# Binding a DUF4214 domain: nonpolar side chains among acids

How can a binder bury a nonpolar surface without stranding the charges beside it? The target, a DUF4214 domain-containing protein from Oxalobacteraceae, poses this problem with a largely helical site where methionines, leucines and a tyrosine lie among aspartates and loop backbone.

Target sequence: MSSTTFEIEKLYIEFFNRPADAGGLQFYVNAVNNGATITQVAHAMENSAEYKANFTTQWSTGVDSSVDHAFMNMFDHHASMQELNVWGYKFMDALVNHTPTSDVIMQIADAATGADLQHLMQKVTNALPVQLVGVQSHEVHDVAIA

Starting design, a 70-residue minibinder: MLTEEEREKKIEKAGRQLKEAKKMMGNKIEEILKEALKENGEVTEETLDKIKIVLDYYGEYSDLIIKEAQ

The two are predicted to dock like this:
């Protein structure tokens, strides 16, 4: 298992709350191995219909619901009023400035600490391909997937 | 079932949040207008679209603040 696979699955959790399909995983892992950054992968995912179904990407209402969707994807809890204030502003600002909204969602993930961080990491670990289950069944608890 | 003291604290908190939201909204709209004047010499359709995004966001956020105080 490569850290690239972990990072791609993390984006799938952040944006779609699901594991990557085999084709999508292979495509993006190959792109990264050929020089794409994880940020470039995220920007490509932002152009998908599935992303646009979850997050507003146009000049329209839905900023707070978009932020809340990201919190539900990553942490399985709603954003607090303070979290909506901080991240809603940043999401709105991205729309105004035509910068990638996926950057804001990645920042939410990067800012996670404590129980939220632990929850996100568990969701990503659970999303990894099935063939890693055998390694986990040998109790490799100390080994970070990297 | 809130006590009178608890209700007063919720109303006071909502008031502070609304004041801050109004200030942030105004600052962002001013920034958009200054940029439009610098770049175009005038307000354009794109300028108005940006202002609409700001107003829609703060409308949503204000509604949530009010709902939380009820």
């Amino acid at each position: 298992m490569s850290s690239t696979t972990f990072e791609i699955e993390k984006l799938y959790i952040e944006f779609f709350n699901r594991p990557a399909d085999a084709g999508g995983l292979q495509f993006y892992v190959n792109a990264v191995n050929n020089g794409a950054t994880i940020t470039q992968v995220a920007h490509a995912m932002e152009n998908s219909a599935e992303y646009k179904a979850n997050f507003t990407t146009q000049w329209s209402t839905g900023v707070d619901s978009s932020v809340d969707h990201a919190f539900m994807n990553m942490f399985d809890h709603h954003a607090s009023m303070q979290e909506l204030n901080v991240w809603g502003y940043k999401f709105m600002d991205a729309l105004v400035n035509h910068t990638p909204t996926s950057d804001v969602i990645m920042q939410i993930a990067d800012a996670a600490t404590g129980a939220d961080l632990q929850h996100l990491m568990q969701k990503v670990t659970n999303a990894l391909p099935v063939q890693l289950v055998g390694v986990q069944s040998h109790e490799v608890h100390d080994v970070a997937i990297a | 079932m809130l006590t009178e003291e608890e209700r007063e604290k919720k109303i006071e908190k909502a008031g502070r949040q609304l004041k801050e939201a109004k200030k942030m909204m105004g600052n962002k709209i001013e920034e958009i207008l200054k940029e439009a004047l610098k770049e175009n010499g005038e307000v354009t359709e794109e300028t108005l679209d940006k202002i609409k995004i700001v107003l829609d966001y703060y409308g949503e956020y204000s509604d949530l603040i009010i709902k939380e105080a009820q």

Structures and outcomes alike are computed rather than measured, with each effect drawn from a comparison of predicted interfaces. Every round mutates the best design so far and is judged against it.

## Helix 2 beside the target's Asp64 and Asn85

In round 1, the Y61M variant is predicted to be better able to bind the target. The binder's Tyr61 lies against target Met81 and Asn85, whereas methionine keeps only Asn85. Binder Lys28 also leaves target Met92. Lost contacts do not explain a gain, though a flexible chain may fit more easily than a ring. Y61M is carried forward.

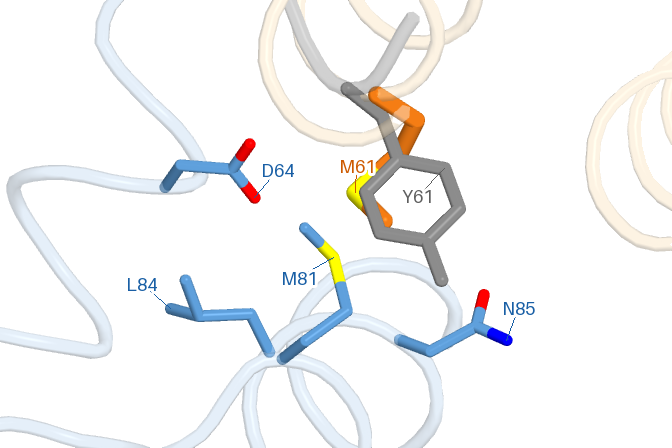
Y61M near target Asp64, Met81, Leu84 and Asn85, with the old side chain gray, the new one orange and target residues blue. These views use one predicted model apiece and draw its polar contacts as dashes; some don't hold up in repeat predictions, and the text doesn't count them.

With E60H+E68D applied in round 2, predicted binding is greatly reduced. The binder's Glu60 hydrogen-bonds to the target backbone from Gly62 to Asp64, and its Glu68 rests on target Met81. The variant has no reliable placement. Histidine may replace the carboxylate poorly, but the shortening at 68 could also matter.

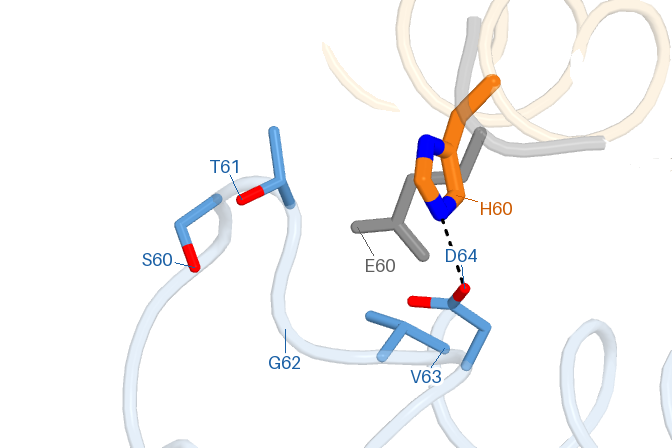
E60H beside the target stretch from Ser60 to Asp64.

With M61L in round 3, the modelled binder holds the target far less firmly. Its Met61 contacts target Asn85, but with leucine no dependable complex forms. Nonpolar character is evidently not enough, and leucine's branched shape may fit badly.

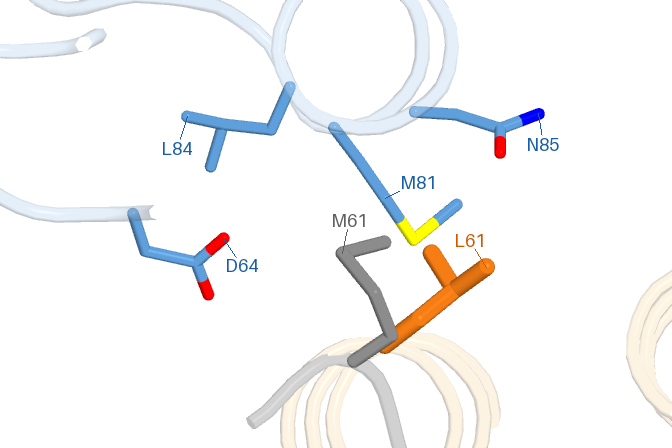
M61L near target Met81, Leu84 and Asn85.

## The edge at the target's Asp93 and Val96

Under K28L in round 4, the interface is expected to become much weaker. Lys28, on the binder's helix 1, forms a salt bridge with target Asp93. Leucine cannot make that pair, which plausibly explains why the model no longer settles on a binding position.

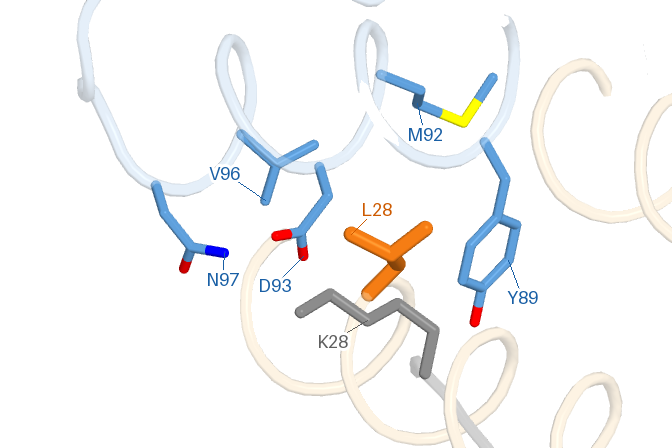
K28L near target Tyr89, Met92 and Asp93.

Round 5 alters the binder by K28R+K50R, and its predicted grip loosens sharply. Its Lys28 pairs with target Asp93, and its Lys50 lies on target Val96. Both charges survive, yet the docking becomes uncertain. Shape may matter at either position.

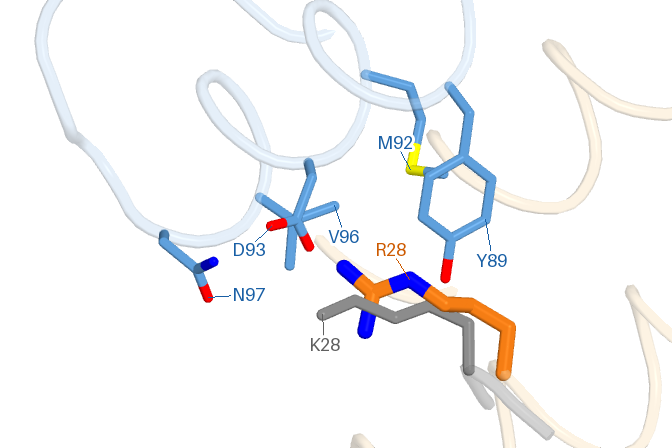
K28R laid onto the earlier design's pose, near target Met92, Asp93 and Val96.

Computed for K28R+K50Y+L64Y in round 6: much weaker binding. Besides changing the partner of target Asp93, this puts rings where the binder's Lys50 meets target Val96 and its Leu64 meets target Met81. No convincing arrangement emerges. K28R is shared with round 5 but never tested alone.

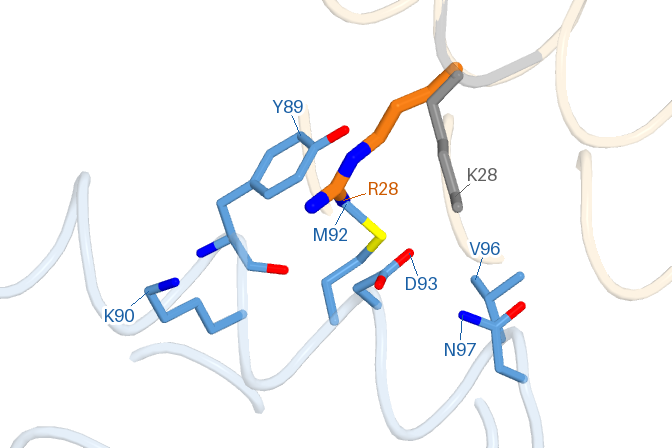
K28R laid onto the earlier design's pose, near target Tyr89, Asp93 and Val96.

## The central face of helix 2

In round 7, the I53Y+V54F+Y57L variant is predicted to be far less able to bind. The binder's Ile53 sits on target Trp59, Leu95 and Val96, while its Val54 only grazes the surface. Its Tyr57 covers target Val63, Gly88, Tyr89 and Met92 and hydrogen-bonds to the backbone. Redistributing this bulk probably spoils the fit, and the placement becomes unreliable.

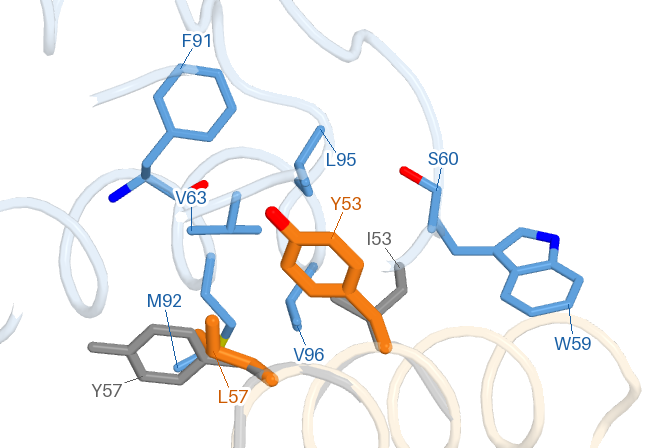
Y57L and I53Y laid onto the earlier design's pose, near target Trp59, Val63, Met92 and Leu95.

With D56G+M61R applied in round 8, predicted binding is enhanced. Where the binder's Met61 meets only target Asn85, arginine forms a salt bridge with Asp64, lies along Leu84, and hydrogen-bonds to Asn85 and the Leu84 backbone. Binder Gly56 gives up the aspartate's contact with target Thr61, and binder Lys28 gains packing on target Tyr89 and Met92, although some other contacts go. Arginine's network is an attractive explanation, but the mutations are not separated. Both are kept.

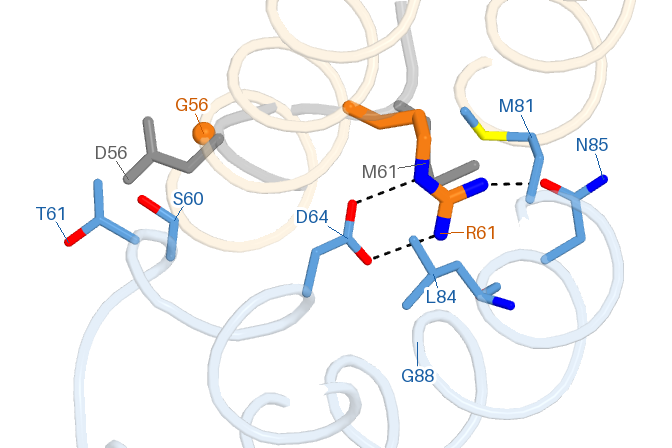
M61R and D56G near target Thr61, Asp64, Leu84 and Asn85.

With Y58F in round 9, the modelled binder holds the target about as firmly. Its Tyr58 only brushes target Tyr89 and Met92, and phenylalanine makes no lasting contact, so the hydroxyl seems to contribute little. Tyrosine stays.

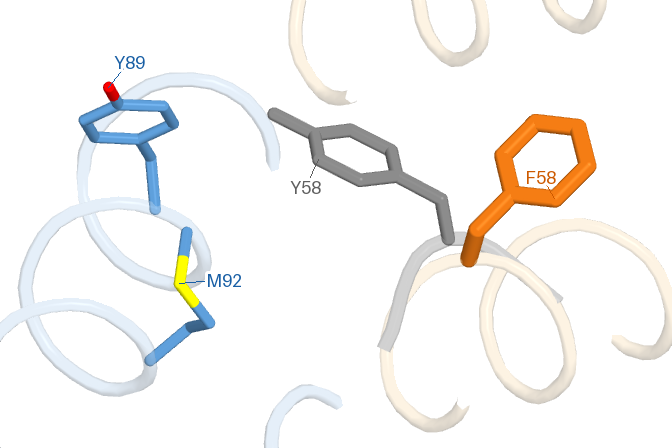
Y58F near target Tyr89 and Met92.

Under K38E+K52E+R61M in round 10, the interface is expected to become much weaker. Binder positions 38 and 52 have little or no target contact before or after. Methionine at 61 loses the salt bridge and hydrogen bonds, merely skimming target Asp64, Met81, Leu84 and Asn85. That is the likeliest cause, though the two charge reversals may contribute.

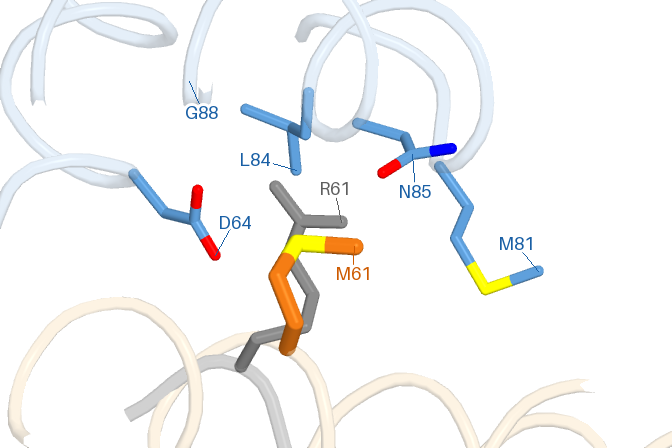
R61M near target Asp64, Met81, Leu84 and Asn85.

Round 11 alters the binder by E46W+E60L, and its predicted grip loosens. Binder position 46 has no persistent contact in either form. Leu60 rests on target Thr61 but lacks the glutamate's hydrogen bonds to the Gly62 and Val63 backbone. Those bonds may be worth more than relief from repulsion by target Asp64.

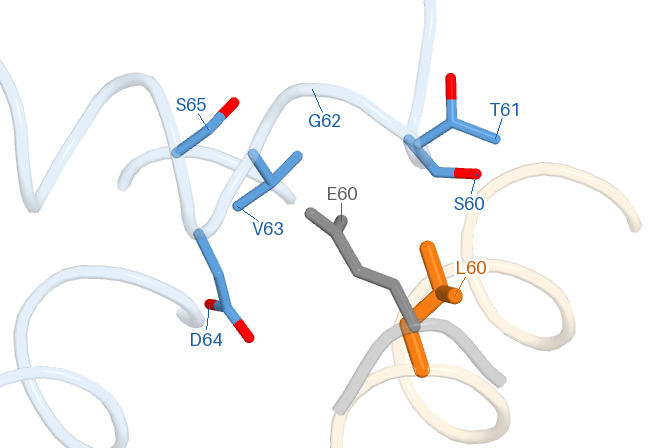
E60L near target Thr61, Gly62, Val63 and Asp64.

Computed for I53E+Y57F+E60Q in round 12: much weaker binding. The binder's Ile53, which lies on target Leu95 and Val96, becomes an acid, its Tyr57 loses the hydroxyl, and its Glu60 loses its charge. No trustworthy complex results. Burying a carboxylate is usually costly, but any of the three could be responsible.

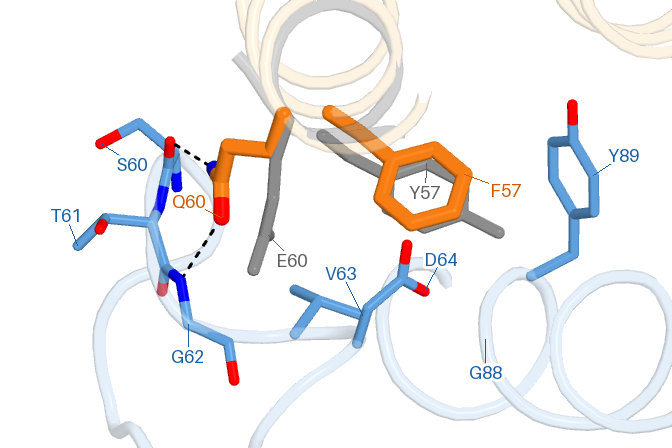
Y57F and E60Q near target Gly62, Val63, Gly88 and Tyr89.

In round 13, the K50V+R61N variant is predicted to be far less able to bind, with no clear docking position. Both binder side chains shorten. Valine may not reach target Val96, and asparagine cannot reproduce arginine's salt bridge with target Asp64.

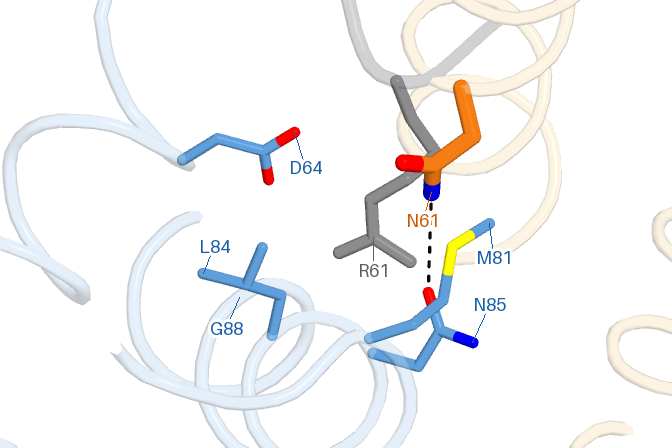
R61N near target Asp64, Leu84 and Asn85.

## Helix 1 and helix 2 across the site

With Q17F+K50W+G56S applied in round 14, predicted binding is greatly reduced. The binder's Gln17 and Gly56 only graze target Met81 and Ser60, respectively, while its Lys50 lies on target Val96. All three grow, so crowding is possible, but the placement is too uncertain to show where.

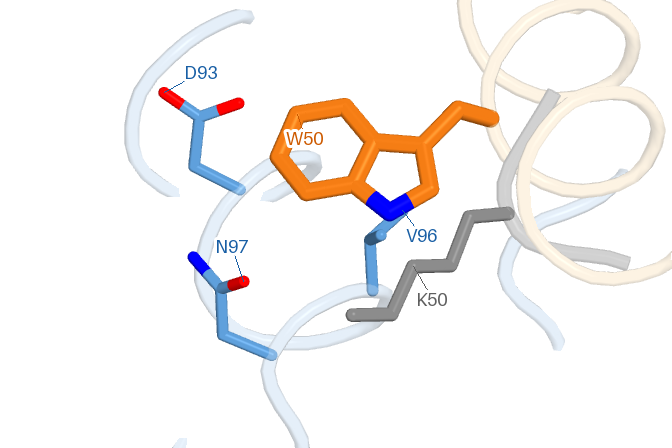
K50W near target Asp93, Val96 and Asn97.

With K28L in round 15, now in the Arg61 background, the modelled binder holds the target far less firmly. Leucine touches target Met92 and Asp93, but the salt bridge is gone and the binder shifts. Despite some new contacts, its Ile53 leaves target Leu95 and Val96, and its Tyr57 loses the hydrogen bond to the target's Tyr89 backbone. Together with round 4, this suggests that lysine helps keep the face aligned.

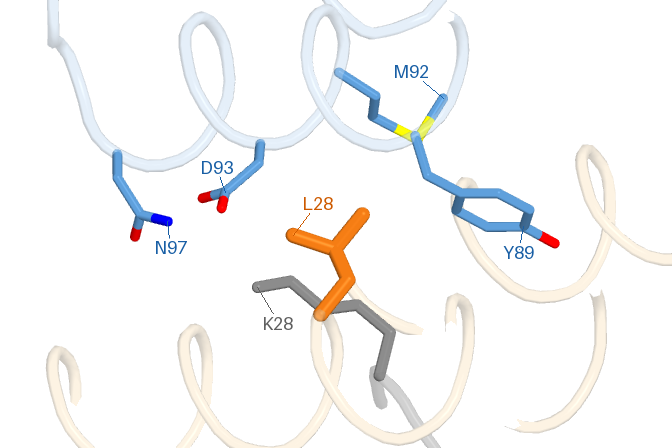
K28L near target Tyr89, Met92 and Asp93.

Under K52S+I53Q+R61K in round 16, the interface is expected to become much weaker, and no stable placement is found. The binder's Lys52 is marginal, but Gln53 brings a polar group toward target Leu95 and Val96. Lys61 keeps the charge facing target Asp64, with less hydrogen-bonding capacity than arginine. Either could account for the loss.

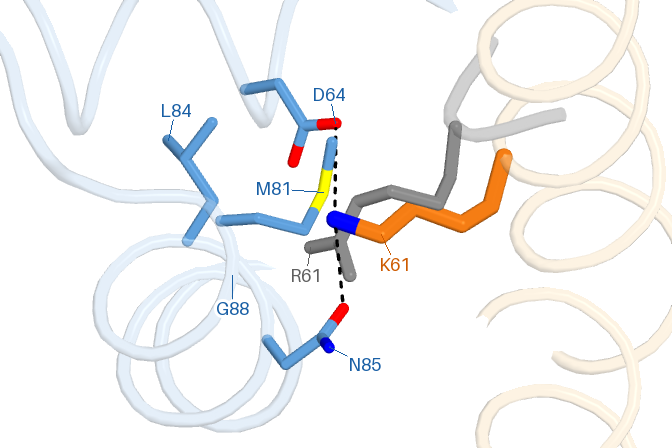
R61K near target Asp64, Leu84 and Asn85.

Round 17 alters the binder by E20N+Y57H+E60W, and its predicted grip loosens sharply. Its Glu20 hardly meets target Asn85, so suspicion falls on the smaller ring at 57 and the loss of Glu60's hydrogen bonds to the target loop. Without a credible complex, these effects cannot be separated.

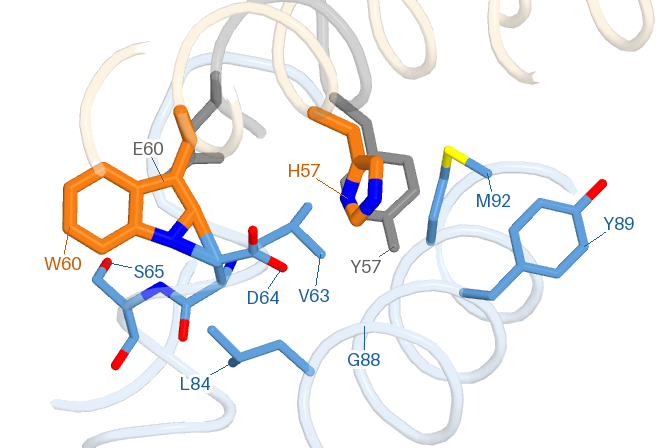
Y57H and E60W near target Val63, Asp64, Tyr89 and Met92.

Computed for G26K+I32V+K52E in round 18: tighter binding. Binder position 26 stays off the target, while 32 and 52 still only brush target Val96 and Ser60. Binder Tyr57 gains a backbone-to-backbone hydrogen bond with target Ser60, although binder Glu31 nears the like-charged target Asp93. The contacts explain little, and replacing glycine may simply steady helix 1. All three mutations are kept.

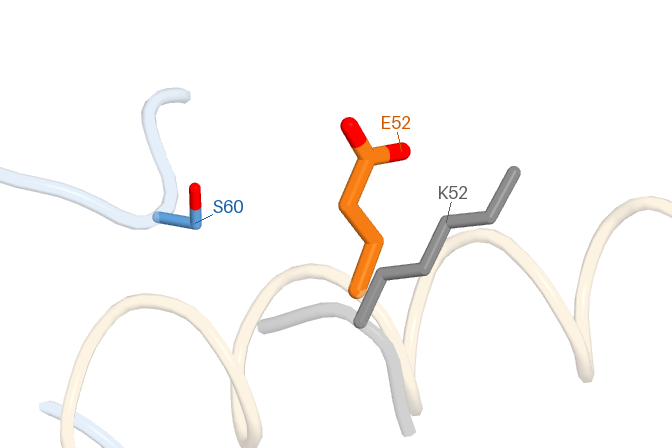
K52E beside target Ser60.

## What the target wants

The best design overall comes from round 18. It carries G26K+I32V+K52E+D56G+Y61R relative to the start and is predicted to bind far better, with a confidently modelled interface.

Final design: MLTEEEREKKIEKAGRQLKEAKKMMKNKIEEVLKEALKENGEVTEETLDKIEIVLGYYGERSDLIIKEAQ

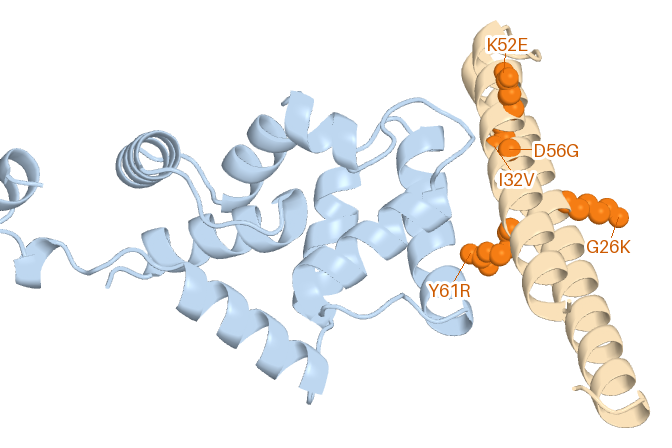
The final complex, with the target pale blue, the binder pale orange and side chains that differ from the start as orange spheres.

The predictions favor a nonpolar center, with binder Ile53 on target Leu95 and Val96, and binder Tyr57 across target Val63, Gly88, Tyr89 and Met92. Around it, they favor long polar side chains with specific partners: Lys28 for target Asp93, Arg61 for target Asp64, Leu84 and Asn85, and Glu60 for the target backbone at Gly62. Binder Lys50 on target Val96, and binder Leu64 and Ile65 on target Met81, complete the edges.

The clearest substitutions to avoid are leucine at binder positions 28 and 61, each tested alone. The predictions also disfavor variants that put polar residues at 53, replace Lys50, Tyr57 or Glu60, or swap one positive side chain for another, although that evidence comes only from combined mutations.